A protein surface that mixes exposed hydrocarbon with acids and amides asks two things of a binder: cover the greasy parts, and give the polar groups partners to replace the water they lose. That is the problem at this mostly helical site on DmsD, a twin-arginine leader-binding protein from an uncultured Clostridium species. The binder is a nanobody. All structures and binding effects here are computed, and none has been tested at the bench.

Target sequence: MEEREFLQAFMEYRCGIYYWLKNLYISEPTKEQLIEIINTCREQKLDNTIPVCEGEFVNFFKGIDKRSINKLHKEIKVEYARLFLGPKHVPAPPFESVYRTKTRHMFGETTTEVRKLYKNAGLKIEAKDNLPDDFIGYELEFMYYLSFEALRALNEGDEVVLDKVIKYQYHFIKEHLNTWIKDFTKDIFENTTMEYFKVVANLTNEFIKDDYNNIENLI

Starting nanobody: QVQLQESGGGLVQAGGSLRVSCAASGRTVSDLITAWFRQAPGKEREFLAAMYPGGFTYYGDSVRGRFTISRDYAKNSVDLQLDGLRPEDTAVYYCAARTKGRGSVSADSYDYWGQGTQVTVSS

Predicted structure:
Amino acid sequence: MEEREFLQAFMEYRCGIYYWLKNLYISEPTKEQLIEIINTCREQKLDNTIPVCEGEFVNFFKGIDKRSINKLHKEIKVEYARLFLGPKHVPAPPFESVYRTKTRHMFGETTTEVRKLYKNAGLKIEAKDNLPDDFIGYELEFMYYLSFEALRALNEGDEVVLDKVIKYQYHFIKEHLNTWIKDFTKDIFENTTMEYFKVVANLTNEFIKDDYNNIENLI
Amino acid sequence: QVQLQESGGGLVQAGGSLRVSCAASGRTVSDLITAWFRQAPGKEREFLAAMYPGGFTYYGDSVRGRFTISRDYAKNSVDLQLDGLRPEDTAVYYCAARTKGRGSVSADSYDYWGQGTQVTVSS
Repeated sequence: MEEREFLQAFMEYRCGIYYWLKNLYISEPTKEQLIEIINTCREQKLDNTIPVCEGEFVNFFKGIDKRSINKLHKEIKVEYARLFLGPKHVPAPPFESVYRTKTRHMFGETTTEVRKLYKNAGLKIEAKDNLPDDFIGYELEFMYYLSFEALRALNEGDEVVLDKVIKYQYHFIKEHLNTWIKDFTKDIFENTTMEYFKVVANLTNEFIKDDYNNIENLI
Repeated sequence: QVQLQESGGGLVQAGGSLRVSCAASGRTVSDLITAWFRQAPGKEREFLAAMYPGGFTYYGDSVRGRFTISRDYAKNSVDLQLDGLRPEDTAVYYCAARTKGRGSVSADSYDYWGQGTQVTVSS
């Protein structure tokens, strides 16, 4: 019971951060999603125990004037398209296979690898836009899904599923996210002038690093 | 083998602040689950705070918002900042560690212990 409370707090934390990250990458964020994050961040207490990049993210969103939300939203949509979609040179291609090949091509062997992992976990990605399965939005959605499953297993006392899911997350970070997330977020940070994308990139990189070290301890 | 040494205890007035430190040797603090406990005379050992190797922190209800756990990599230490101190915070403060696991508020789950440092809060 006492060990369960600590682990539950950790899993709730992780689930929340993955929820933010998957929504900010899987598509251009909606105005409603931005407002939700603003409201959540304004209710958060900041102190010196919060990781620096998370604190910077929270402070950025706390400081957004909601009267300017329409303008900010339009600017984010334009820059999202420029950074990730094209049509010209894409400064930060959001696909694992691009970073793992010398030619920076999509639809490589990593796409097949992650598809198998999603299927083995019982997750089917709906291919609405013909995006490959190794798109950052889908990889983060997979981590969110597994974090949610870990919380359910913990609440139900299902130790077998909990251990299996934590192991699955560790494997996925080690074999997939860690192979490219640093380079991907560096491309974002170096190719944008918008503070929004800088704080998102920094949170993404540092949280994945920290989460790997935290869950490595659990396996 | 992990060895832990607490320091920074002392006498402080109510409402004051104090920083206690736990120097680790034998392993880096970034490879340990570390925790702080305290024990007042005639009472059982009470969990205060813990930190995972990747930096996630967890606090006991009695100290949440007043105490802050942190690491100092240069000193290889885990520190506890004690703010808003009250006479009931008077106790011996103990550092504890384990090398692997889910973390725990139970003292029995920790393998390595320091000798403690006394904190006394006067009215």

Numbering runs sequentially along each chain, without an antibody scheme. Initially, the binder's CDR2 loop lays Y52, F56 and Y58 around target F6, while CDR3 reaches target E2, E3 and N217. Each step mutates the baseline, the best nanobody so far.

## Step 1: Positions 53, 101 and 106

With P to I at position 53, G to T at 101 and S to W at 106, the binder is predicted to hold the target far less firmly. Binder P53 and G101 originally meet target N217, and S106 grazes target E2. Added bulk may crowd these spots, but the variant cannot be placed reliably and no single mutation can be blamed.

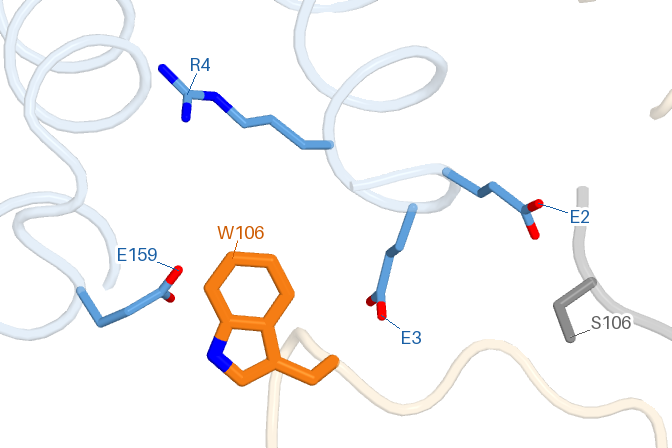
S to W at position 106, overlaid on the earlier pose, with the old side chain gray, the new one orange and target E2, E3, R4 and E159 blue. Dashes in these pictures mark polar contacts in a single prediction; the text follows the consensus of the predictions, so the two can differ.

## Step 2: Threonine at 102

Changing R to T at position 102 greatly weakens predicted binding. The arginine lies against target E3, L7 and L218 and forms salt bridges with target E159 and D163. No trustworthy pose emerges for threonine, which is probably too short for that packing and has no charge to offer.

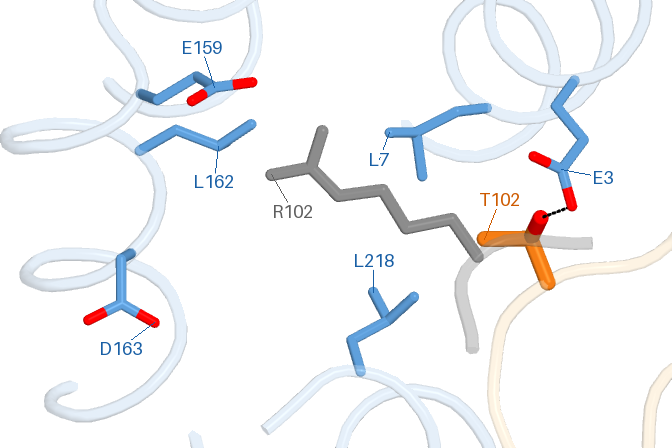
R to T at position 102, among target E3, L7, E159, D163 and L218.

## Step 3: Positions 56 and 104

The computed verdict on F to T at position 56 with S to G at 104 is a large loss. Binder F56 covers target F6, A9, F10 and Y13, whereas S104 only brushes the surface. Losing the ring is the likelier cause, though the mutations come together and the new arrangement is uncertain.

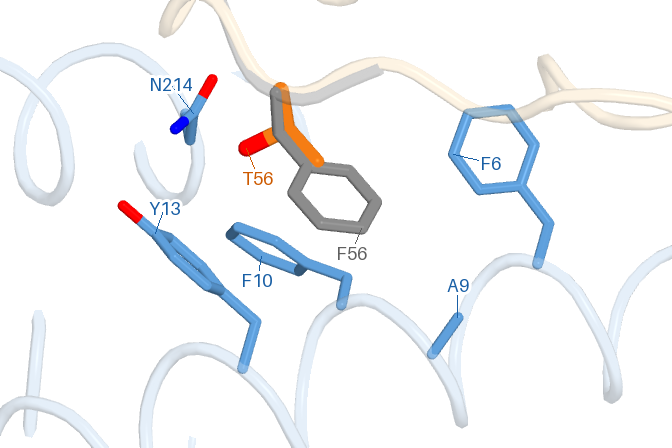
F to T at position 56, overlaid on the earlier pose beside target F6, A9, F10 and Y13.

## Step 4: The CDR2 glycines

With G to D at position 54 and G to K at 55, the modeled grip is much looser. Both glycines hydrogen-bond through their backbones to target N214. The variant finds no convincing pose, perhaps because side chains hinder such a close approach.

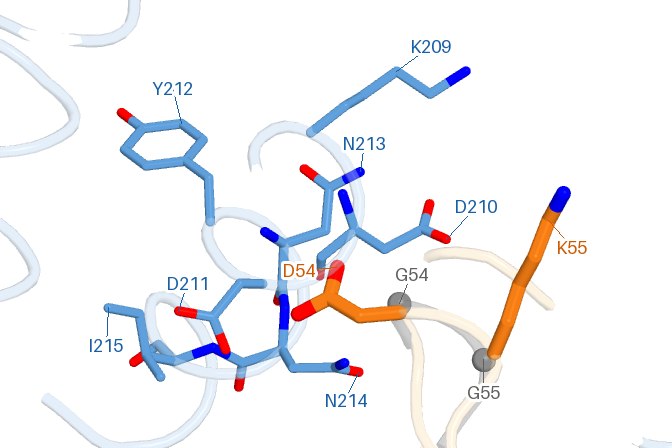
G to D at position 54 and G to K at 55, overlaid on the earlier pose near target D210, N213 and N214.

## Step 5: Arginine at 52

Swapping Y to R at position 52 greatly strengthens predicted binding. Arginine keeps the tyrosine's contacts with target F6, F10 and N214, reaches target L218 and hydrogen-bonds to the backbone of N214. Its long stem and polar tip seem to suit this mixed surface. Binder Y59 also gains contact with target N48. This becomes the baseline.

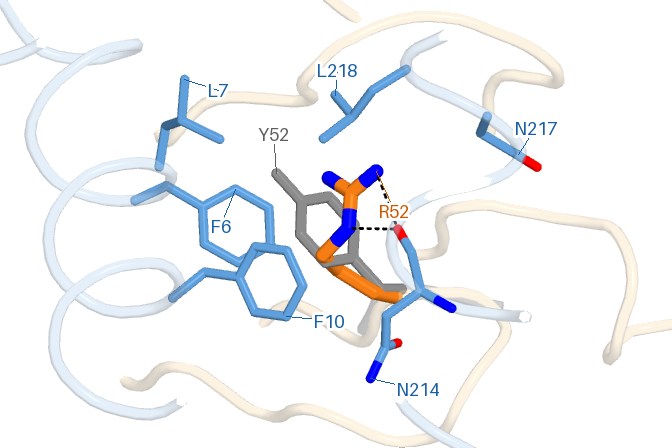
Y to R at position 52, with target F6, F10, N214 and L218.

## Step 6: Positions 100 and 103

For K to R at position 100 with G to Q at 103, the prediction is a large loss. Binder R100 only skims target E216 and N217. Binder Q103 settles against target F6, while R52 loses its contact there, so the glutamine may be displacing a more useful neighbor.

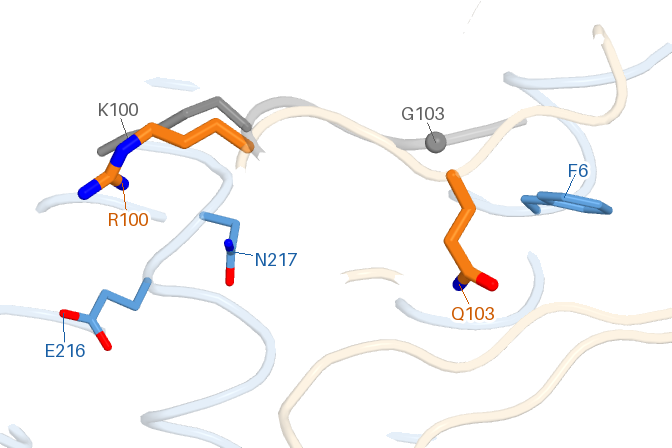
G to Q at position 103 and K to R at 100, with target F6, E216 and N217.

## Step 7: Histidine at 103

With G to H at position 103 alone, the binder is expected to hold far less firmly. Histidine rests on target E3 and hydrogen-bonds to its backbone, but binder R102 loses contact with E3. Again, a side chain here appears to gain contacts at a neighbor's expense.

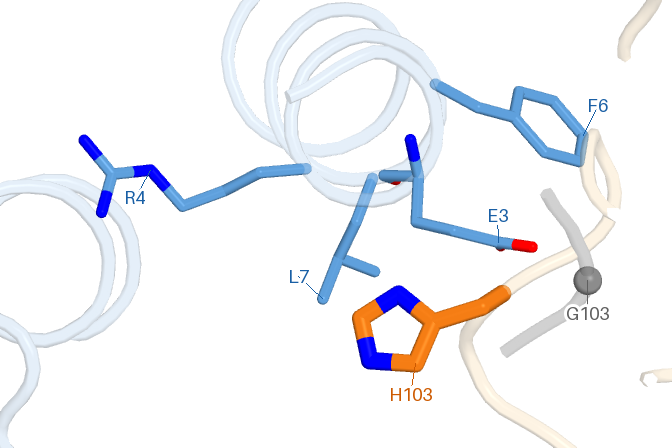
G to H at position 103, beside target E3, R4, F6 and L7.

## Step 8: Positions 54 and 102

Combining G to V at position 54 with R to Y at 102 sharply weakens computed binding. No dependable pose results. Valine may disturb the backbone bond to target N214, and tyrosine cannot replace the salt bridges to target E159 and D163.

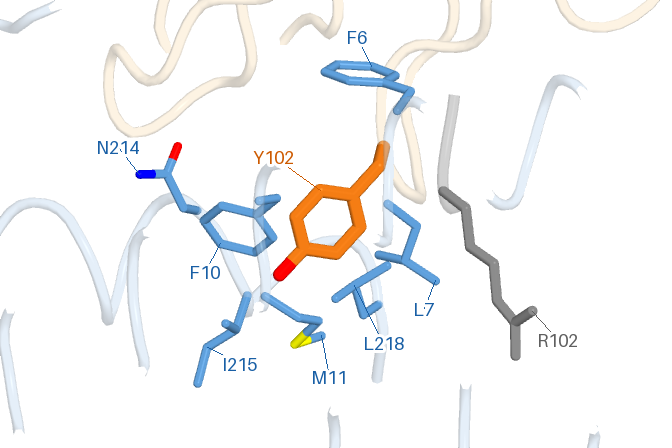
R to Y at position 102, overlaid on the earlier pose near target F6, L7, F10 and L218.

## Step 9: Positions 33, 52 and 53

The predicted result of I to N at position 33, R to Y at 52 and P to N at 53 is a gain. Where binder I33 and P53 made only glancing contact, both asparagines hydrogen-bond to target N217, and N53 also bonds to the backbone of target N213. The restored Y52 touches target F6, F10, N214 and N217, giving up arginine's hydrogen bond.

Amides both donate and accept hydrogen bonds, which plausibly suits this asparagine-rich patch and offsets losses such as the contact between binder Y59 and target N48. All three mutations enter the baseline, their separate contributions unknown.

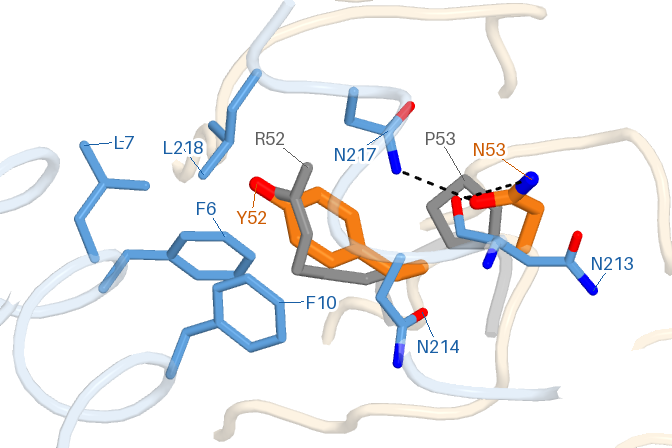
R to Y at position 52 and P to N at 53, with target F6, F10, N213, N214 and N217.

## Step 10: Threonine at 104

With S to T at position 104, the modeled binder holds about as firmly. Threonine preserves serine's backbone and side-chain hydrogen bonds to target E3 and adds contact with target F6, to no evident benefit. The baseline keeps serine.

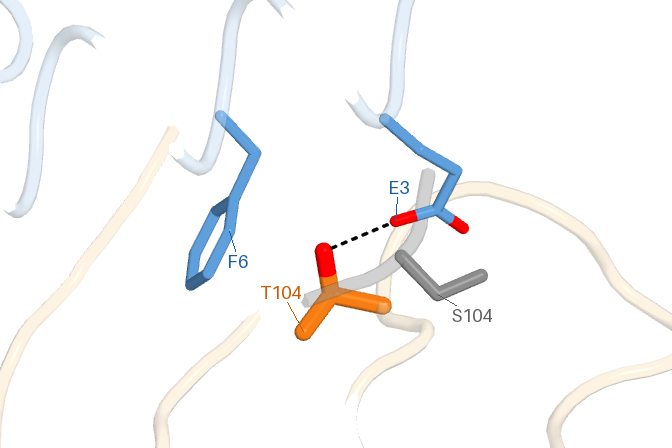
S to T at position 104, beside target E3 and F6.

## Step 11: Positions 33, 53 and 105

Together, N to I at position 33, N to F at 53 and V to L at 105 greatly weaken predicted binding. The variant's placement is unresolved, but these nonpolar side chains cannot reproduce the hydrogen bonds to target N213 and N217. Leucine may also fit less well than valine against target E2 and F6.

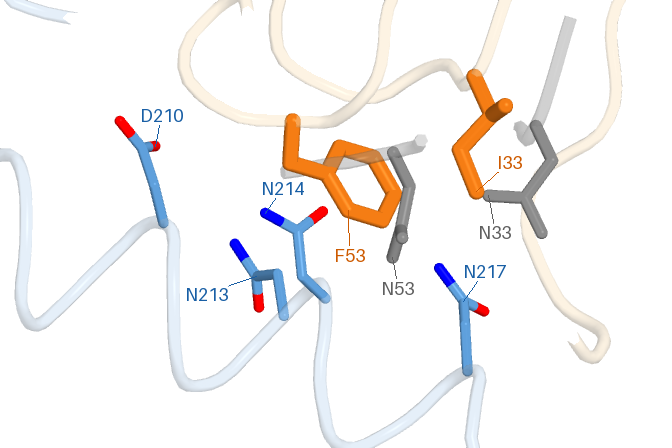
N to F at position 53 and N to I at 33, near target D210, N213, N214 and N217.

## Step 12: Leucine at 33

The computed call for N to L at position 33 is a large loss. Leucine gives up the bond to target N217 and merely grazes target N214. The binder shifts, and its Y52 and N53 lose N217 too. New contacts, including a salt bridge from binder K100 to target E216, do not compensate, suggesting that N33 helps align its neighbors.

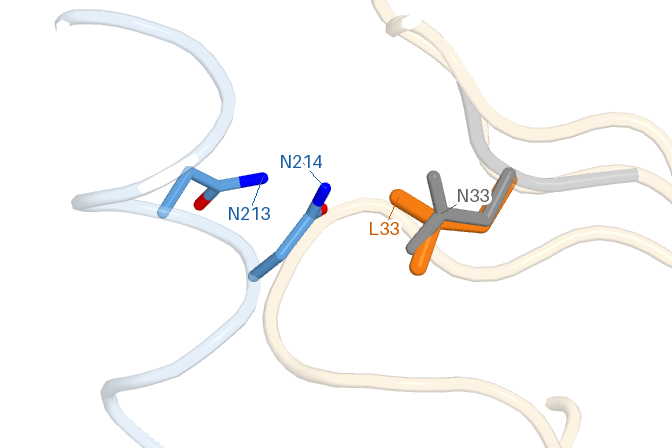
N to L at position 33 near target N213 and N214, with the old binder overlaid on the new pose.

## Step 13: Positions 52, 101 and 102

With Y to M at position 52, G to S at 101 and R to Y at 102, the predicted hold is far weaker. The binder adopts a different pose, trading contacts around target F6, E159 and N217 for a patch around target Y144. The move probably reflects lost anchors at the original site.

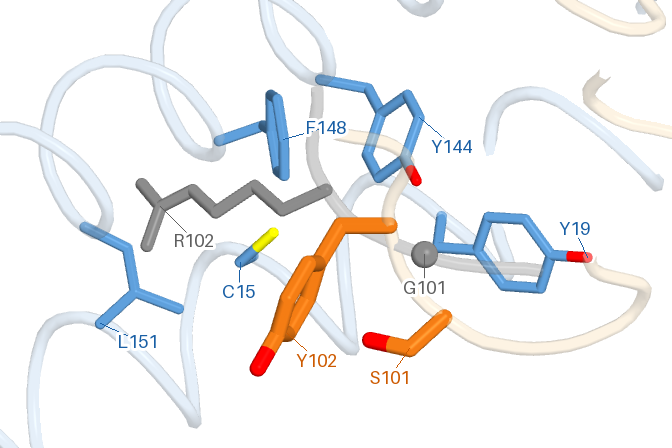
R to Y at position 102 and G to S at 101 near target C15, Y144 and F148, with the old binder overlaid on the new pose.

## Step 14: Arginine at 105

Changing V to R at position 105 greatly weakens modeled binding. Arginine still touches target E2 and gains a salt bridge with target E5, but loses valine's packing on target F6 and backbone bond to target E3. The charge pair seems a poor exchange for that close fit.

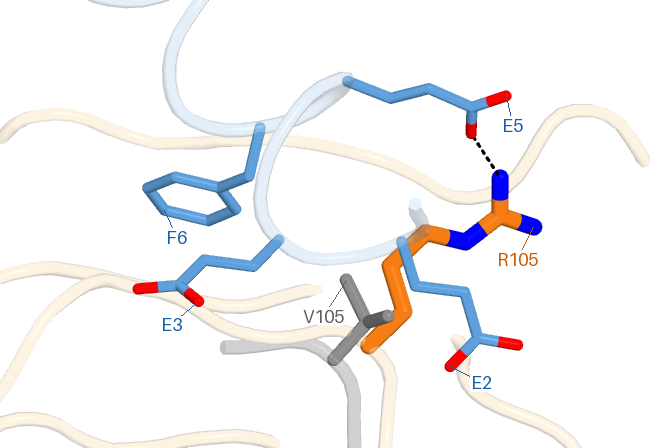
V to R at position 105, with target E2, E3, E5 and F6.

## Step 15: Leucine at 102

The prediction for R to L at position 102 is a large loss. The salt bridge to target E159 disappears and leucine moves onto target F6, F10 and N214. In the shifted pose, binder Y52 loses the latter two and binder N33 loses target N217. Hydrocarbon alone apparently cannot do arginine's job.

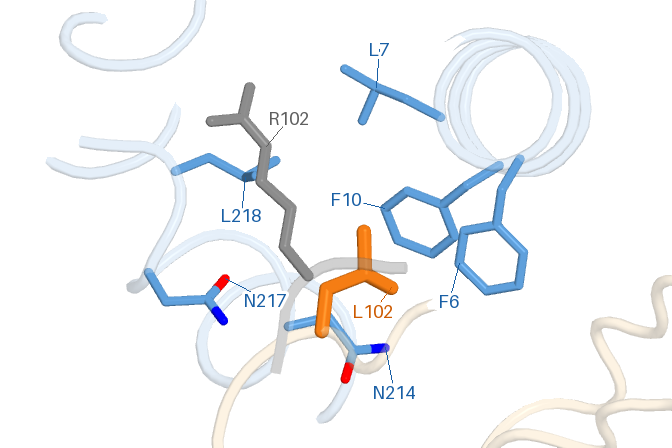
R to L at position 102 near target F6, F10, N214 and L218, with the old binder overlaid on the new pose.

## Step 16: Positions 58 and 101

With Y to F at position 58 and G to E at 101, the expected grip is much weaker. Binder Y58 lies on target E5, F6 and A9, and G101 makes a backbone bond to target N217. Phenylalanine keeps the ring, so adding glutamate to a close contact on an acidic surface looks more suspect, but there is no reliable pose to confirm it.

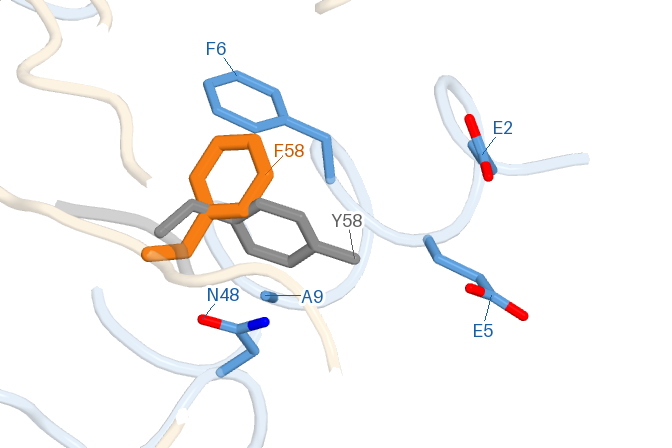
Y to F at position 58, overlaid on the earlier pose beside target E5, F6 and A9.

## Step 17: Positions 100 and 104

Pairing K to R at position 100 with S to G at 104 strengthens predicted binding. Where lysine rested against target E216 and N217, arginine forms a salt bridge with E216, a plausible source of the gain. Glycine drops serine's side-chain bond to target E3 but keeps the backbone one, and target L218 passes from binder R102 to Y52. Neither mutation is tested alone, and both appeared earlier in losing combinations. Both now join the baseline.

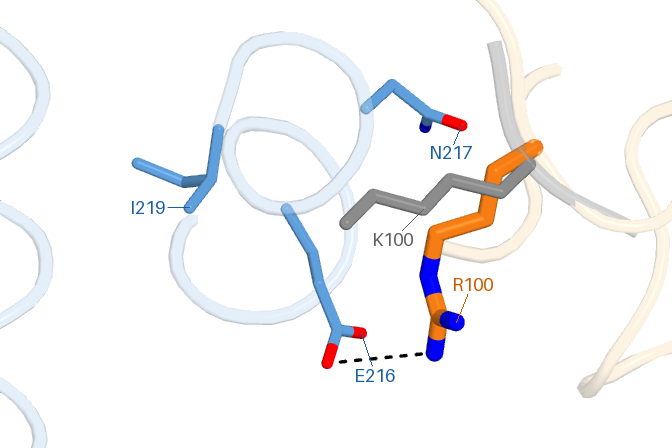
K to R at position 100, with target E216, N217 and I219.

## What this target wants

The step 17 design is the best overall, with a confidently modeled interface and far stronger predicted binding than the start. Its net changes are N33, N53, R100 and G104.

Final nanobody: QVQLQESGGGLVQAGGSLRVSCAASGRTVSDLNTAWFRQAPGKEREFLAAMYNGGFTYYGDSVRGRFTISRDYAKNSVDLQLDGLRPEDTAVYYCAARTRGRGGVSADSYDYWGQGTQVTVSS

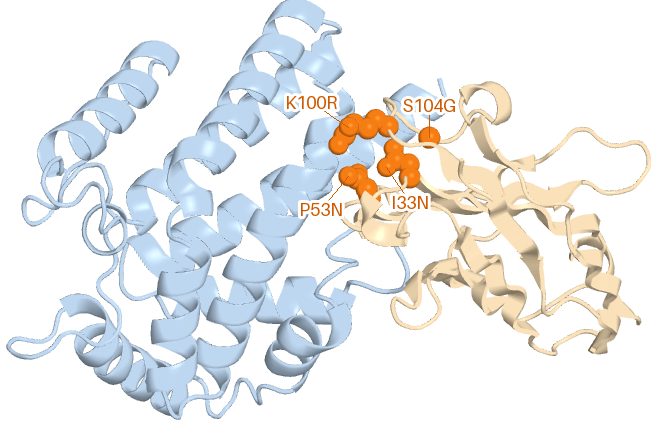
The final complex, with the target pale blue, the binder pale orange and side chains that differ from the start as orange spheres.

The predictions favor broad packing over target F6, A9, F10 and Y13, supplied by binder Y52, F56 and Y58, although arginine also serves at 52. Beside that patch, they favor amides at binder positions 33 and 53 to pair with target N217 and N213. Arginine at 102 reaches target E159, and every variant replacing it fares far worse. Arginine at 100, facing target E216, has support only in combination.

The models also favor glycines at binder positions 54, 55, 101 and 103, though only 103 is tested alone, along with a small residue at 104 and compact valine at 105. They argue against bulk where the backbone approaches closely, nonpolar replacements for the amides, and new contacts that cost a neighbor its place.